# Mutating a nanobody against a mycobacterial C40 peptidase

The target was a C40 family peptidase from Mycobacterium.

Target sequence: MPPGRGGQAVQAALSKLGRPYVWGAKGPSAFDCSGLTGWAWRQAGVQLGPDTYTQVNQGVAVPPGEVRAGDLIFPKASYDGRGPGHVMLAISSTQVVHAPQTGDVVRIAPMPPGFIARRPVAT

Starting nanobody, numbered sequentially along the chain: EVKLVESGGGLVQPGGSLRLSCAASGFTVSTYFMAWYRQTPGKQRDLVADIKPDGEIAYGDSVKGRFTISRDNTKNTVYLQMNSLKPEDTAVYYCTAIDIQTKNFENVKMSWGQGTQVTVSS

The predicted pose of the binder on its target:
């Protein structure tokens, strides 16, 4: 199967493995968490909002059992009084790619145990 | 099956050089994300250097200017040339590979070699 827009976003994000986390960065050479997801989806032709608090409201809701490549993953553990403080990009039902925090790099990690998922859609 | 075998580690004095090799089989190194990570006891594996299918290269800040990643497609091997070695470079160095061009994302995983020890001490 050729990859859809979600697959294109994942391929774009994986091409940036090892790039540094920088707060406020939106690519192509450095990223924060929402900067990576935004940049990746822009490569697939979809514009996302500038932060996690906007991105959590975009696209369609995805039940946890239906997560697929490209879905936005917002760990429940990252929620604060405004909403999620972190966002990740699903590679599959079991893995994510994300820019985690200052001092770290874009990396692959296990899917978090509790999350909200959103699937960006083209207009 | 993907297989990675690291070699070239050893004991070296500060300021010295080593060249690590990662011989790959089961895939072609030019079509995968290839990287070197290193790990000291009790810490996470840190990215040292990577080379992507399109030839783009990145380095960790602490090794930039001193280490060079390269690949030899005829030998299906990735190298890490380490110059101006410092005691803080002491670690187990791991080669890793992942297919970032795949269309089958459910099977994506990072493959790792066994590691090779690099020790920098006087």
């Amino acid at each position: 199967m050729p990859p859809g827009r979600g697959g294109q976003a994942v391929q774009a994000a994986l091409s940036k493995l090892g790039r540094p986390y920088v707060w406020g960065a939106k690519g192509p050479s450095a990223f924060d968490c929402s900067g990576l997801t935004g940049w990746a989806w822009r490569q697939a032709g979809v514009q996302l909002g500038p932060d996690t608090y906007t991105q959590v409201n975009q696209g369609v809701a995805v039940p946890p059992g239906e997560v697929r490549a490209g879905d936005l993953i917002f760990p429940k553990a990252s929620y604060d009084g405004r909403g999620p403080g972190h966002v990740m990009l699903a590679i599959s039902s079991t893995q994510v790619v994300h820019a985690p925090q200052t001092g770290d790099v874009v990396r692959i990690a296990p899917m978090p145990p509790g999350f909200i998922a959103r699937r960006p859609v083209a207009t | 099956e993907v297989k990675l075998v690291e070699s070239g580690g050893g004991l070296v004095q500060p300021g010295g050089s080593l060249r690590l090799s990662c011989a790959a089989s089961g895939f072609t190194v030019s079509t995968y994300f290839m990287a070197w990570y290193r790990q000291t006891p009790g810490k996470q594996r840190d990215l040292v250097a990577d080379i992507k299918p399109d030839g783009e290269i990145a380095y960790g800040d602490s090794v930039k200017g001193r280490f060079t990643i390269s690949r030899d497609n005829t030998k299906n091997t990735v190298y890490l040339q380490m110059n101006s070695l410092k005691p803080e470079d002491t670690a187990v160095y791991y080669c890793t590979a992942i297919d970032i061009q795949t269309k089958n994302f459910e099977n994506v995983k990072m493959s790792w070699g066994q590691g090779t020890q690099v020790t920098v001490s006087s």

Every structure and every change in binding here was computed rather than measured.

## 1. I100Q

We began in CDR3 with I100Q, which reduced predicted target engagement relative to the starting design. The binder's Ile100 had rested against Leu14, on a target helix, whereas the glutamine mutant could not be placed reliably. A flexible, polar side chain was probably a poor partner for that leucine.

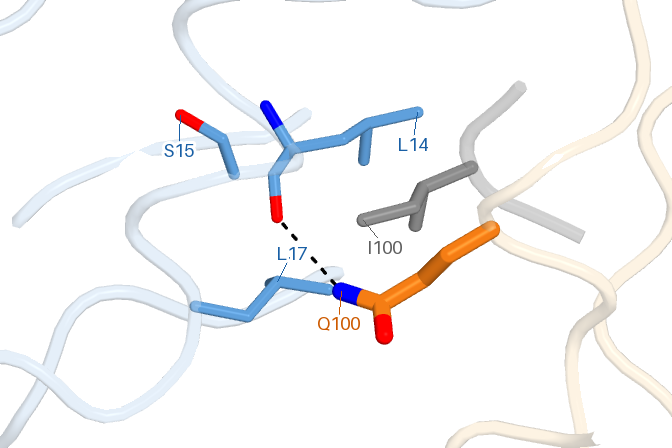
I100Q, with the old side chain in gray, the new one in orange, and target Leu14, Ser15 and Leu17 in blue. These views use one predicted model apiece and draw its polar contacts as dashes; some don't hold up in repeat predictions, and the text doesn't count them.

## 2. A58K

With A58K in CDR2, the binder was expected to bind less strongly. Ala58 had only grazed the target's Arg19, and the mutant gave no dependable structure. Lysine may have brought its positive charge too close to the arginine's. The starting design remained the current lead.

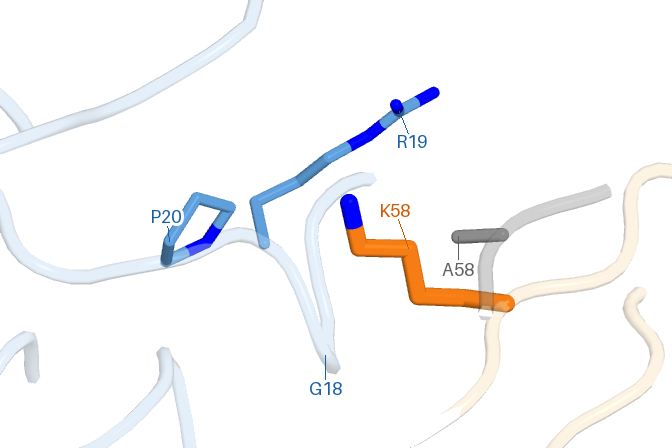
A58K beside target Gly18, Arg19 and Pro20.

## 3. F105T

Next came F105T, and modelled binding was diminished. In CDR3, Phe105 had spread across the target's helical Gly7, Val10 and Gln11 and its loop residues Ala69 and Ile91. The mutant's placement was uncertain, but threonine was presumably too small and polar to cover this largely hydrophobic patch.

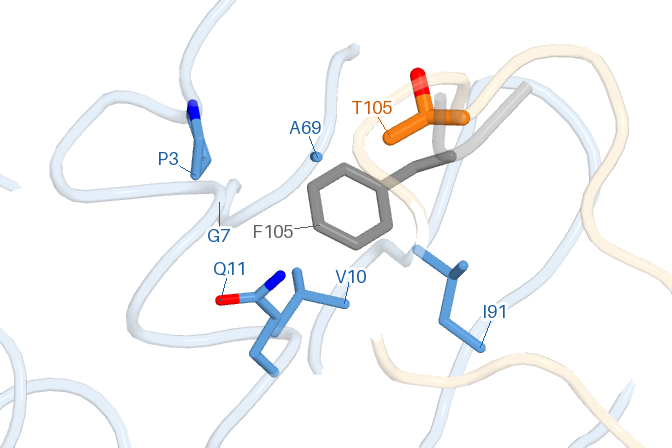
F105T laid onto the earlier design's pose, with target Gly7, Val10, Gln11, Ala69 and Ile91.

## 4. F33Y

The effect of F33Y on predicted engagement was a large improvement. This CDR1 mutation added just a hydroxyl, and both rings lay against target Leu17. Elsewhere, the binder's framework Gln44 gained a hydrogen bond to target Asp104. The local contacts did not explain so large a gain. This mutant became the current lead.

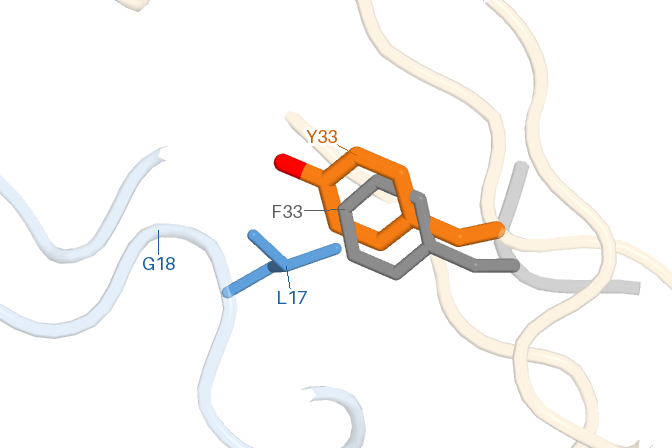
F33Y next to target Leu17 and Gly18.

## 5. E56I

Given E56I, the current lead was predicted to bind far less strongly. Its Glu56, in CDR2, had formed a salt bridge with Arg19 in a target loop. No trustworthy structure emerged with isoleucine, which had no charge to offer the arginine, and that seemed a likely part of the cost.

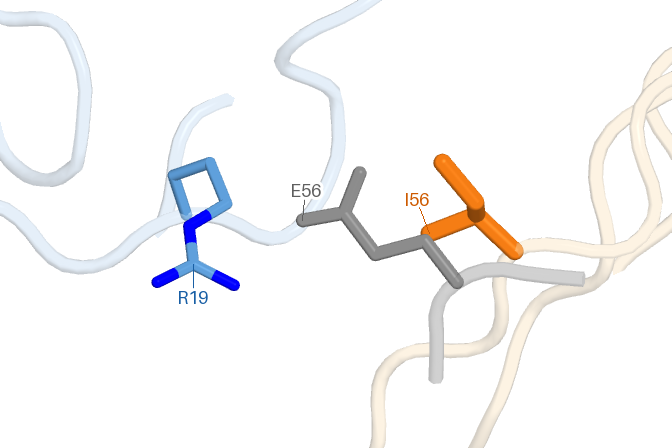
E56I with target Arg19.

## 6. I100W

When I100W was examined, computed binding fell sharply. The binder's isoleucine had contacted target Leu14, and the tryptophan mutant had no well-defined placement. Hydrophobic character alone was apparently not enough, and the indole may have been too bulky beside the helix.

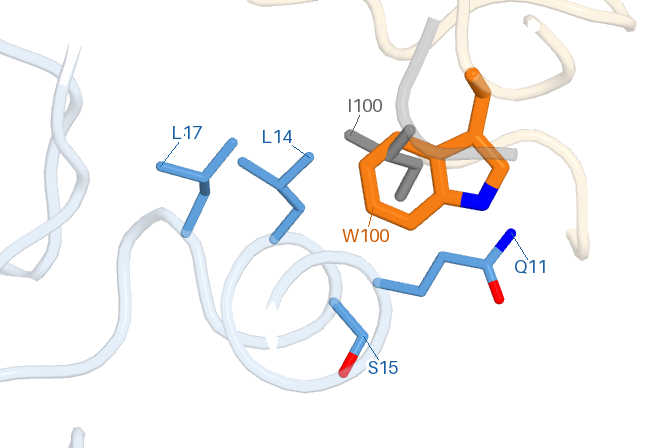
I100W among target Gln11, Leu14, Ser15 and Leu17.

## 7. E56H

E56H greatly reduced predicted engagement relative to the current lead. The salt bridge to target Arg19 disappeared, histidine found no lasting partner, and the nanobody shifted. Its framework residues Gln44, Arg45 and Leu47 lost their respective contacts with target Asp104, Arg107 and Gly18.

New contacts, from binder Tyr33 and Tyr37 to target Ile108 and from binder Lys52 to target Leu17, evidently did not compensate. Together with E56I, this suggested that the negative charge mattered in this lead.

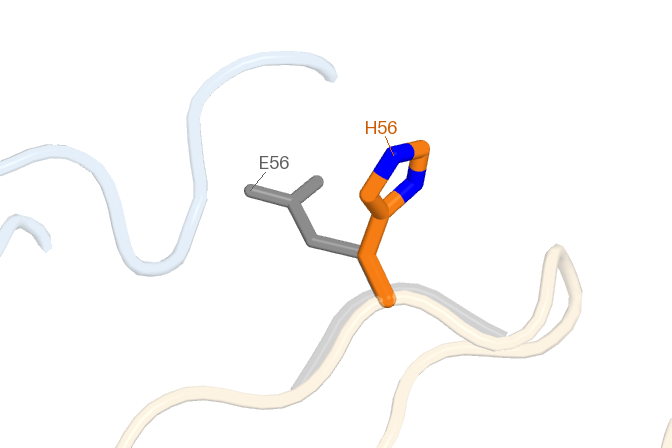
E56H, with the old binder laid onto the new pose and no target residue near enough to draw.

## 8. K52H

With K52H in CDR2, the binder was expected to bind more strongly. Lys52 had touched target Ser15 and hydrogen-bonded to the backbone of target Leu17, but it held a positive charge near Arg19. Histidine kept both contacts, added packing against Leu17, and hydrogen-bonded to the arginine itself.

Trading repulsion for a hydrogen bond plausibly explained the gain, even though the binder's Glu56 lost its salt bridge. K52H joined F33Y in the current lead.

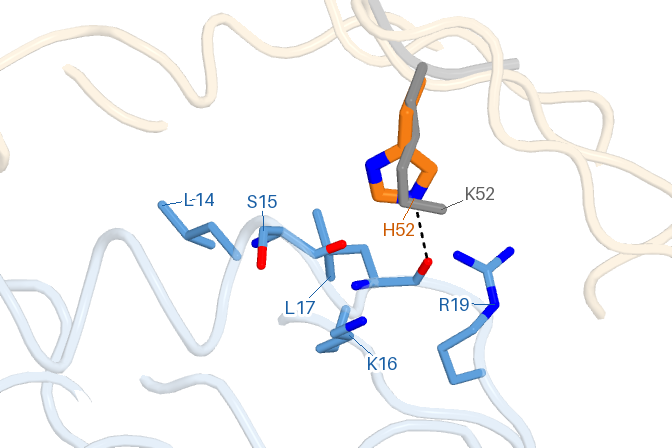
K52H with target Leu14, Ser15, Lys16, Leu17 and Arg19.

## 9. V108S

The next mutation was V108S, and it severely diminished modelled binding. The binder's Val108, in CDR3, had leaned on target Ile91. The serine mutant could not be positioned with any certainty, but a small, polar side chain would probably have given up that hydrophobic contact.

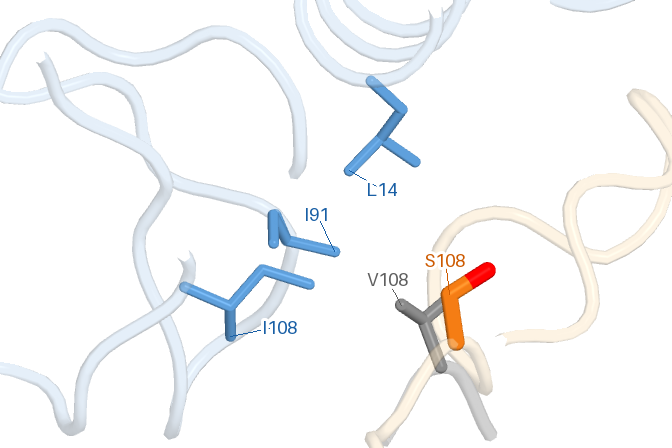
V108S laid onto the earlier design's pose, with target Leu14, Ile91 and Ile108.

## 10. H52Y

Predicted engagement with H52Y was lower than for the current lead. Tyrosine still touched target Ser15, and it hydrogen-bonded to the target backbone at Ser15, Lys16 and Leu17. However, it lacked histidine's bond to Arg19 and its packing against Leu17, which seemed to be worth more than the added backbone bonds.

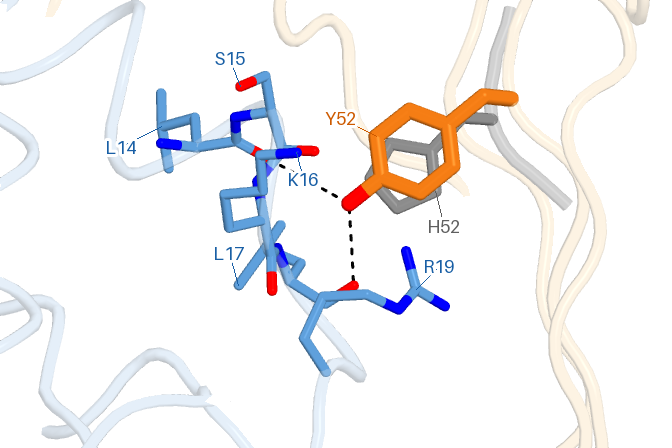
H52Y with target Ser15, Lys16, Leu17 and Arg19.

## 11. A58Y

Carrying A58Y, the nanobody was predicted to bind less strongly. Alanine had only skimmed target Gly18 and Arg19, while tyrosine pressed against Arg19 and Pro20, and binder Val108 gained a backbone hydrogen bond to target Gln95. Those added contacts did not explain the decline. Since lysine had also fared worse, a small residue seemed preferable here.

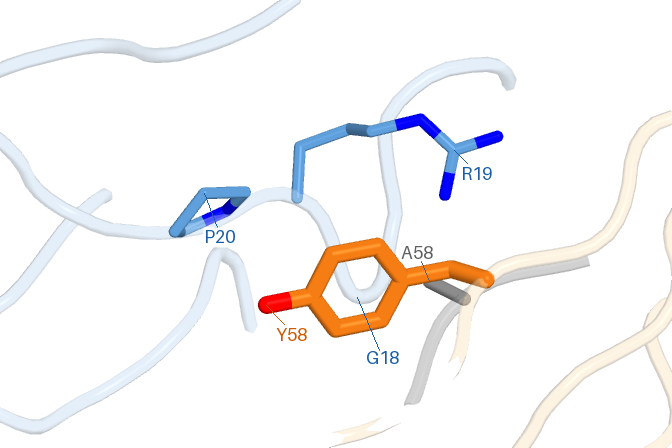
A58Y beside target Gly18, Arg19 and Pro20.

## 12. Y33W

Then Y33W was examined, and computed binding was greatly diminished. Tryptophan met target Leu17, as tyrosine had, and binder Val108 again picked up a backbone hydrogen bond to target Gln95. Nothing there accounted for the loss, although the larger ring may have fitted less well.

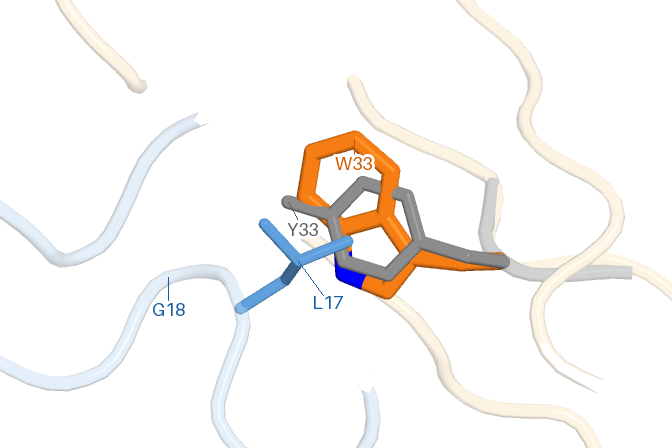
Y33W next to target Leu17 and Gly18.

## 13. I100T

I100T left predicted engagement comparable to the current lead. Threonine preserved isoleucine's contact with target Leu14. Both are compact and branched at the beta carbon, unlike glutamine and tryptophan, so shape may have counted for more than hydrophobicity. With no clear gain, the current lead kept Ile100.

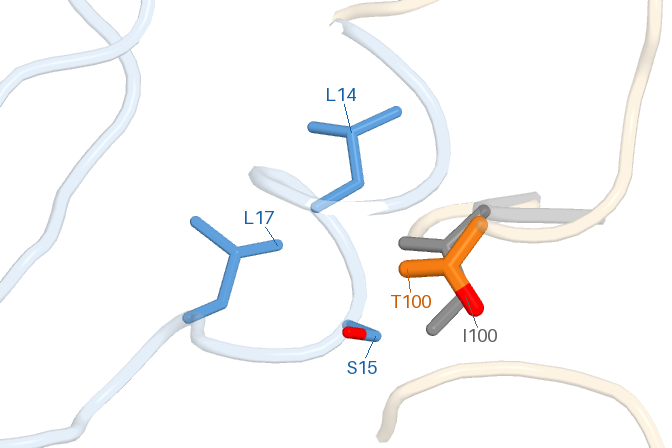
I100T with target Leu14, Ser15 and Leu17.

## 14. Y33L

With Y33L, the binder was expected to bind much less strongly. Tyrosine had sat against target Leu17, but leucine merely brushed it and Leu14. The binder's His52 also lost its packing and hydrogen bond to Leu17, and its Leu47 parted from target Val105.

Binder Ile98, Ile100 and Val108 gained contacts with target Leu17, Ser15 and Gln95, respectively, without making up the difference. The tyrosine may therefore have supported its neighbors as well.

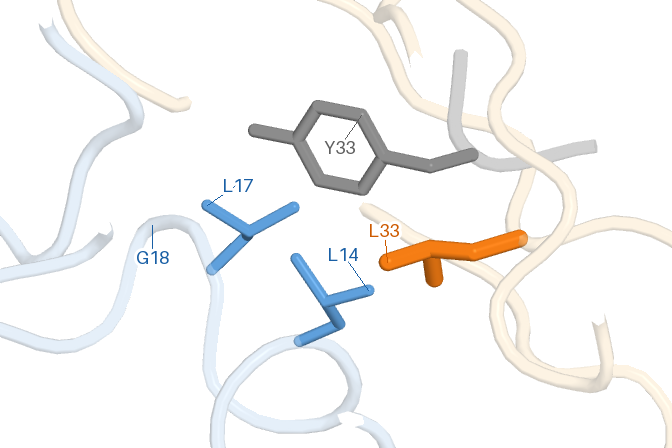
Y33L with target Leu14, Leu17 and Gly18.

## 15. Y33F

Y33F restored the starting residue, and modelled binding dropped steeply. Both rings contacted target Leu17, so the contacts again offered no explanation. Still, the comparison isolated the tyrosine hydroxyl, which was favored whether the binder had lysine or histidine at position 52.

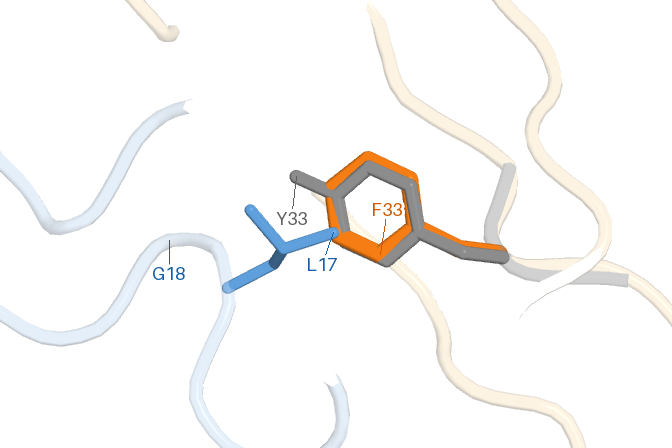
Y33F next to target Leu17 and Gly18.

## 16. D50I

The effect of D50I on predicted engagement was a large reduction. Asp50, in CDR2, had made the current lead's remaining salt bridge to target Arg19, and the mutant yielded no reliable complex. Isoleucine presumably left that arginine without a countercharge.

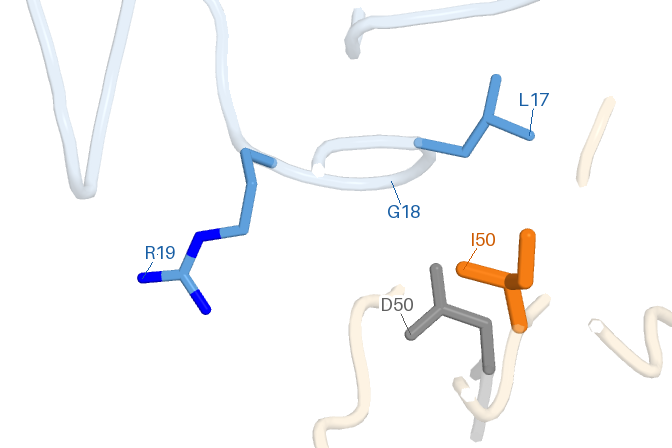
D50I with target Leu17, Gly18 and Arg19.

## 17. I98V

With I98V in CDR3, the binder was predicted to bind more strongly. Isoleucine had contacted Ile108, on a target strand. Valine kept that contact and also met target Leu17, while binder Val108 reached target Leu14. Removing a single carbon may have let the loop settle closer. I98V was carried into the current lead.

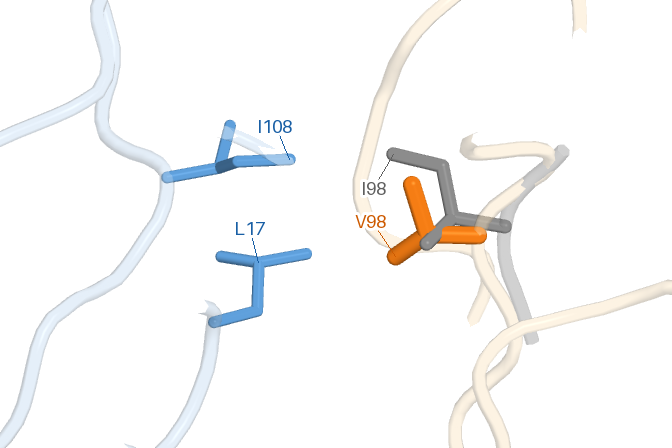
I98V with target Leu17 and Ile108.

## 18. Y33P

Here Y33P was examined, and it greatly diminished computed binding. Tyrosine's packing against target Leu17 was gone, proline scarcely reached target Gly18, and the nanobody adopted a different pose. Both the missing aromatic ring and proline's constraint on the CDR1 backbone could have contributed.

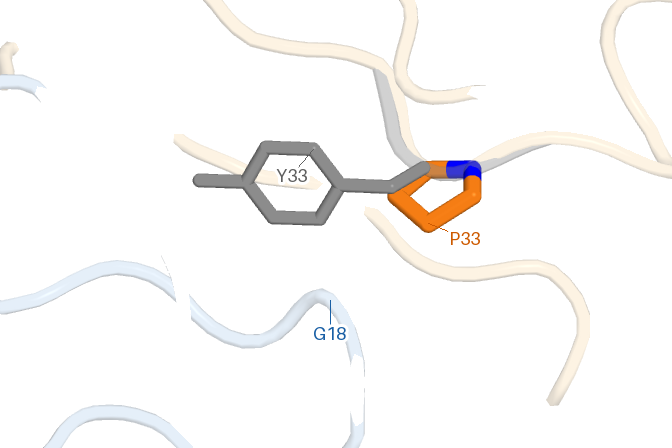
Y33P near target Gly18, with the old binder laid onto the new pose.

## What the predictions favored

The best design combined F33Y, K52H and I98V. Its interface was modelled with confidence, and its predicted binding was far better than that of the starting nanobody.

Final sequence: EVKLVESGGGLVQPGGSLRLSCAASGFTVSTYYMAWYRQTPGKQRDLVADIHPDGEIAYGDSVKGRFTISRDNTKNTVYLQMNSLKPEDTAVYYCTAVDIQTKNFENVKMSWGQGTQVTVSS

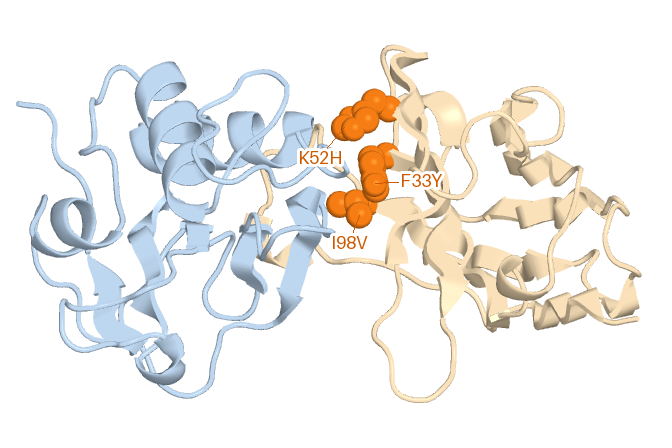
The final complex, with the target in pale blue, the binder in pale orange, and side chains that differ from the start as orange spheres.

So what did this target want? At its Leu17 to Arg19 loop, the predictions favored a binder with tyrosine specifically at 33, a negative charge at 50, and histidine at 52 to engage both the leucine and the arginine. Glutamate was preferred at 56, although that was tested only before His52 arrived.

On the target's hydrophobic surface, they favored a broad aromatic ring at binder position 105, valines at 98 and 108, and a compact, branched residue at 100. The binder's Gln44, Arg45, Leu47 and Met110 also made contacts, but were never varied.

The predictions argued against positive charge or lost acidic partners near target Arg19, against bulk at binder positions 58 and 100, and against small polar residues at 105 and 108. Every replacement tried for the binder's Tyr33 carried a large predicted cost.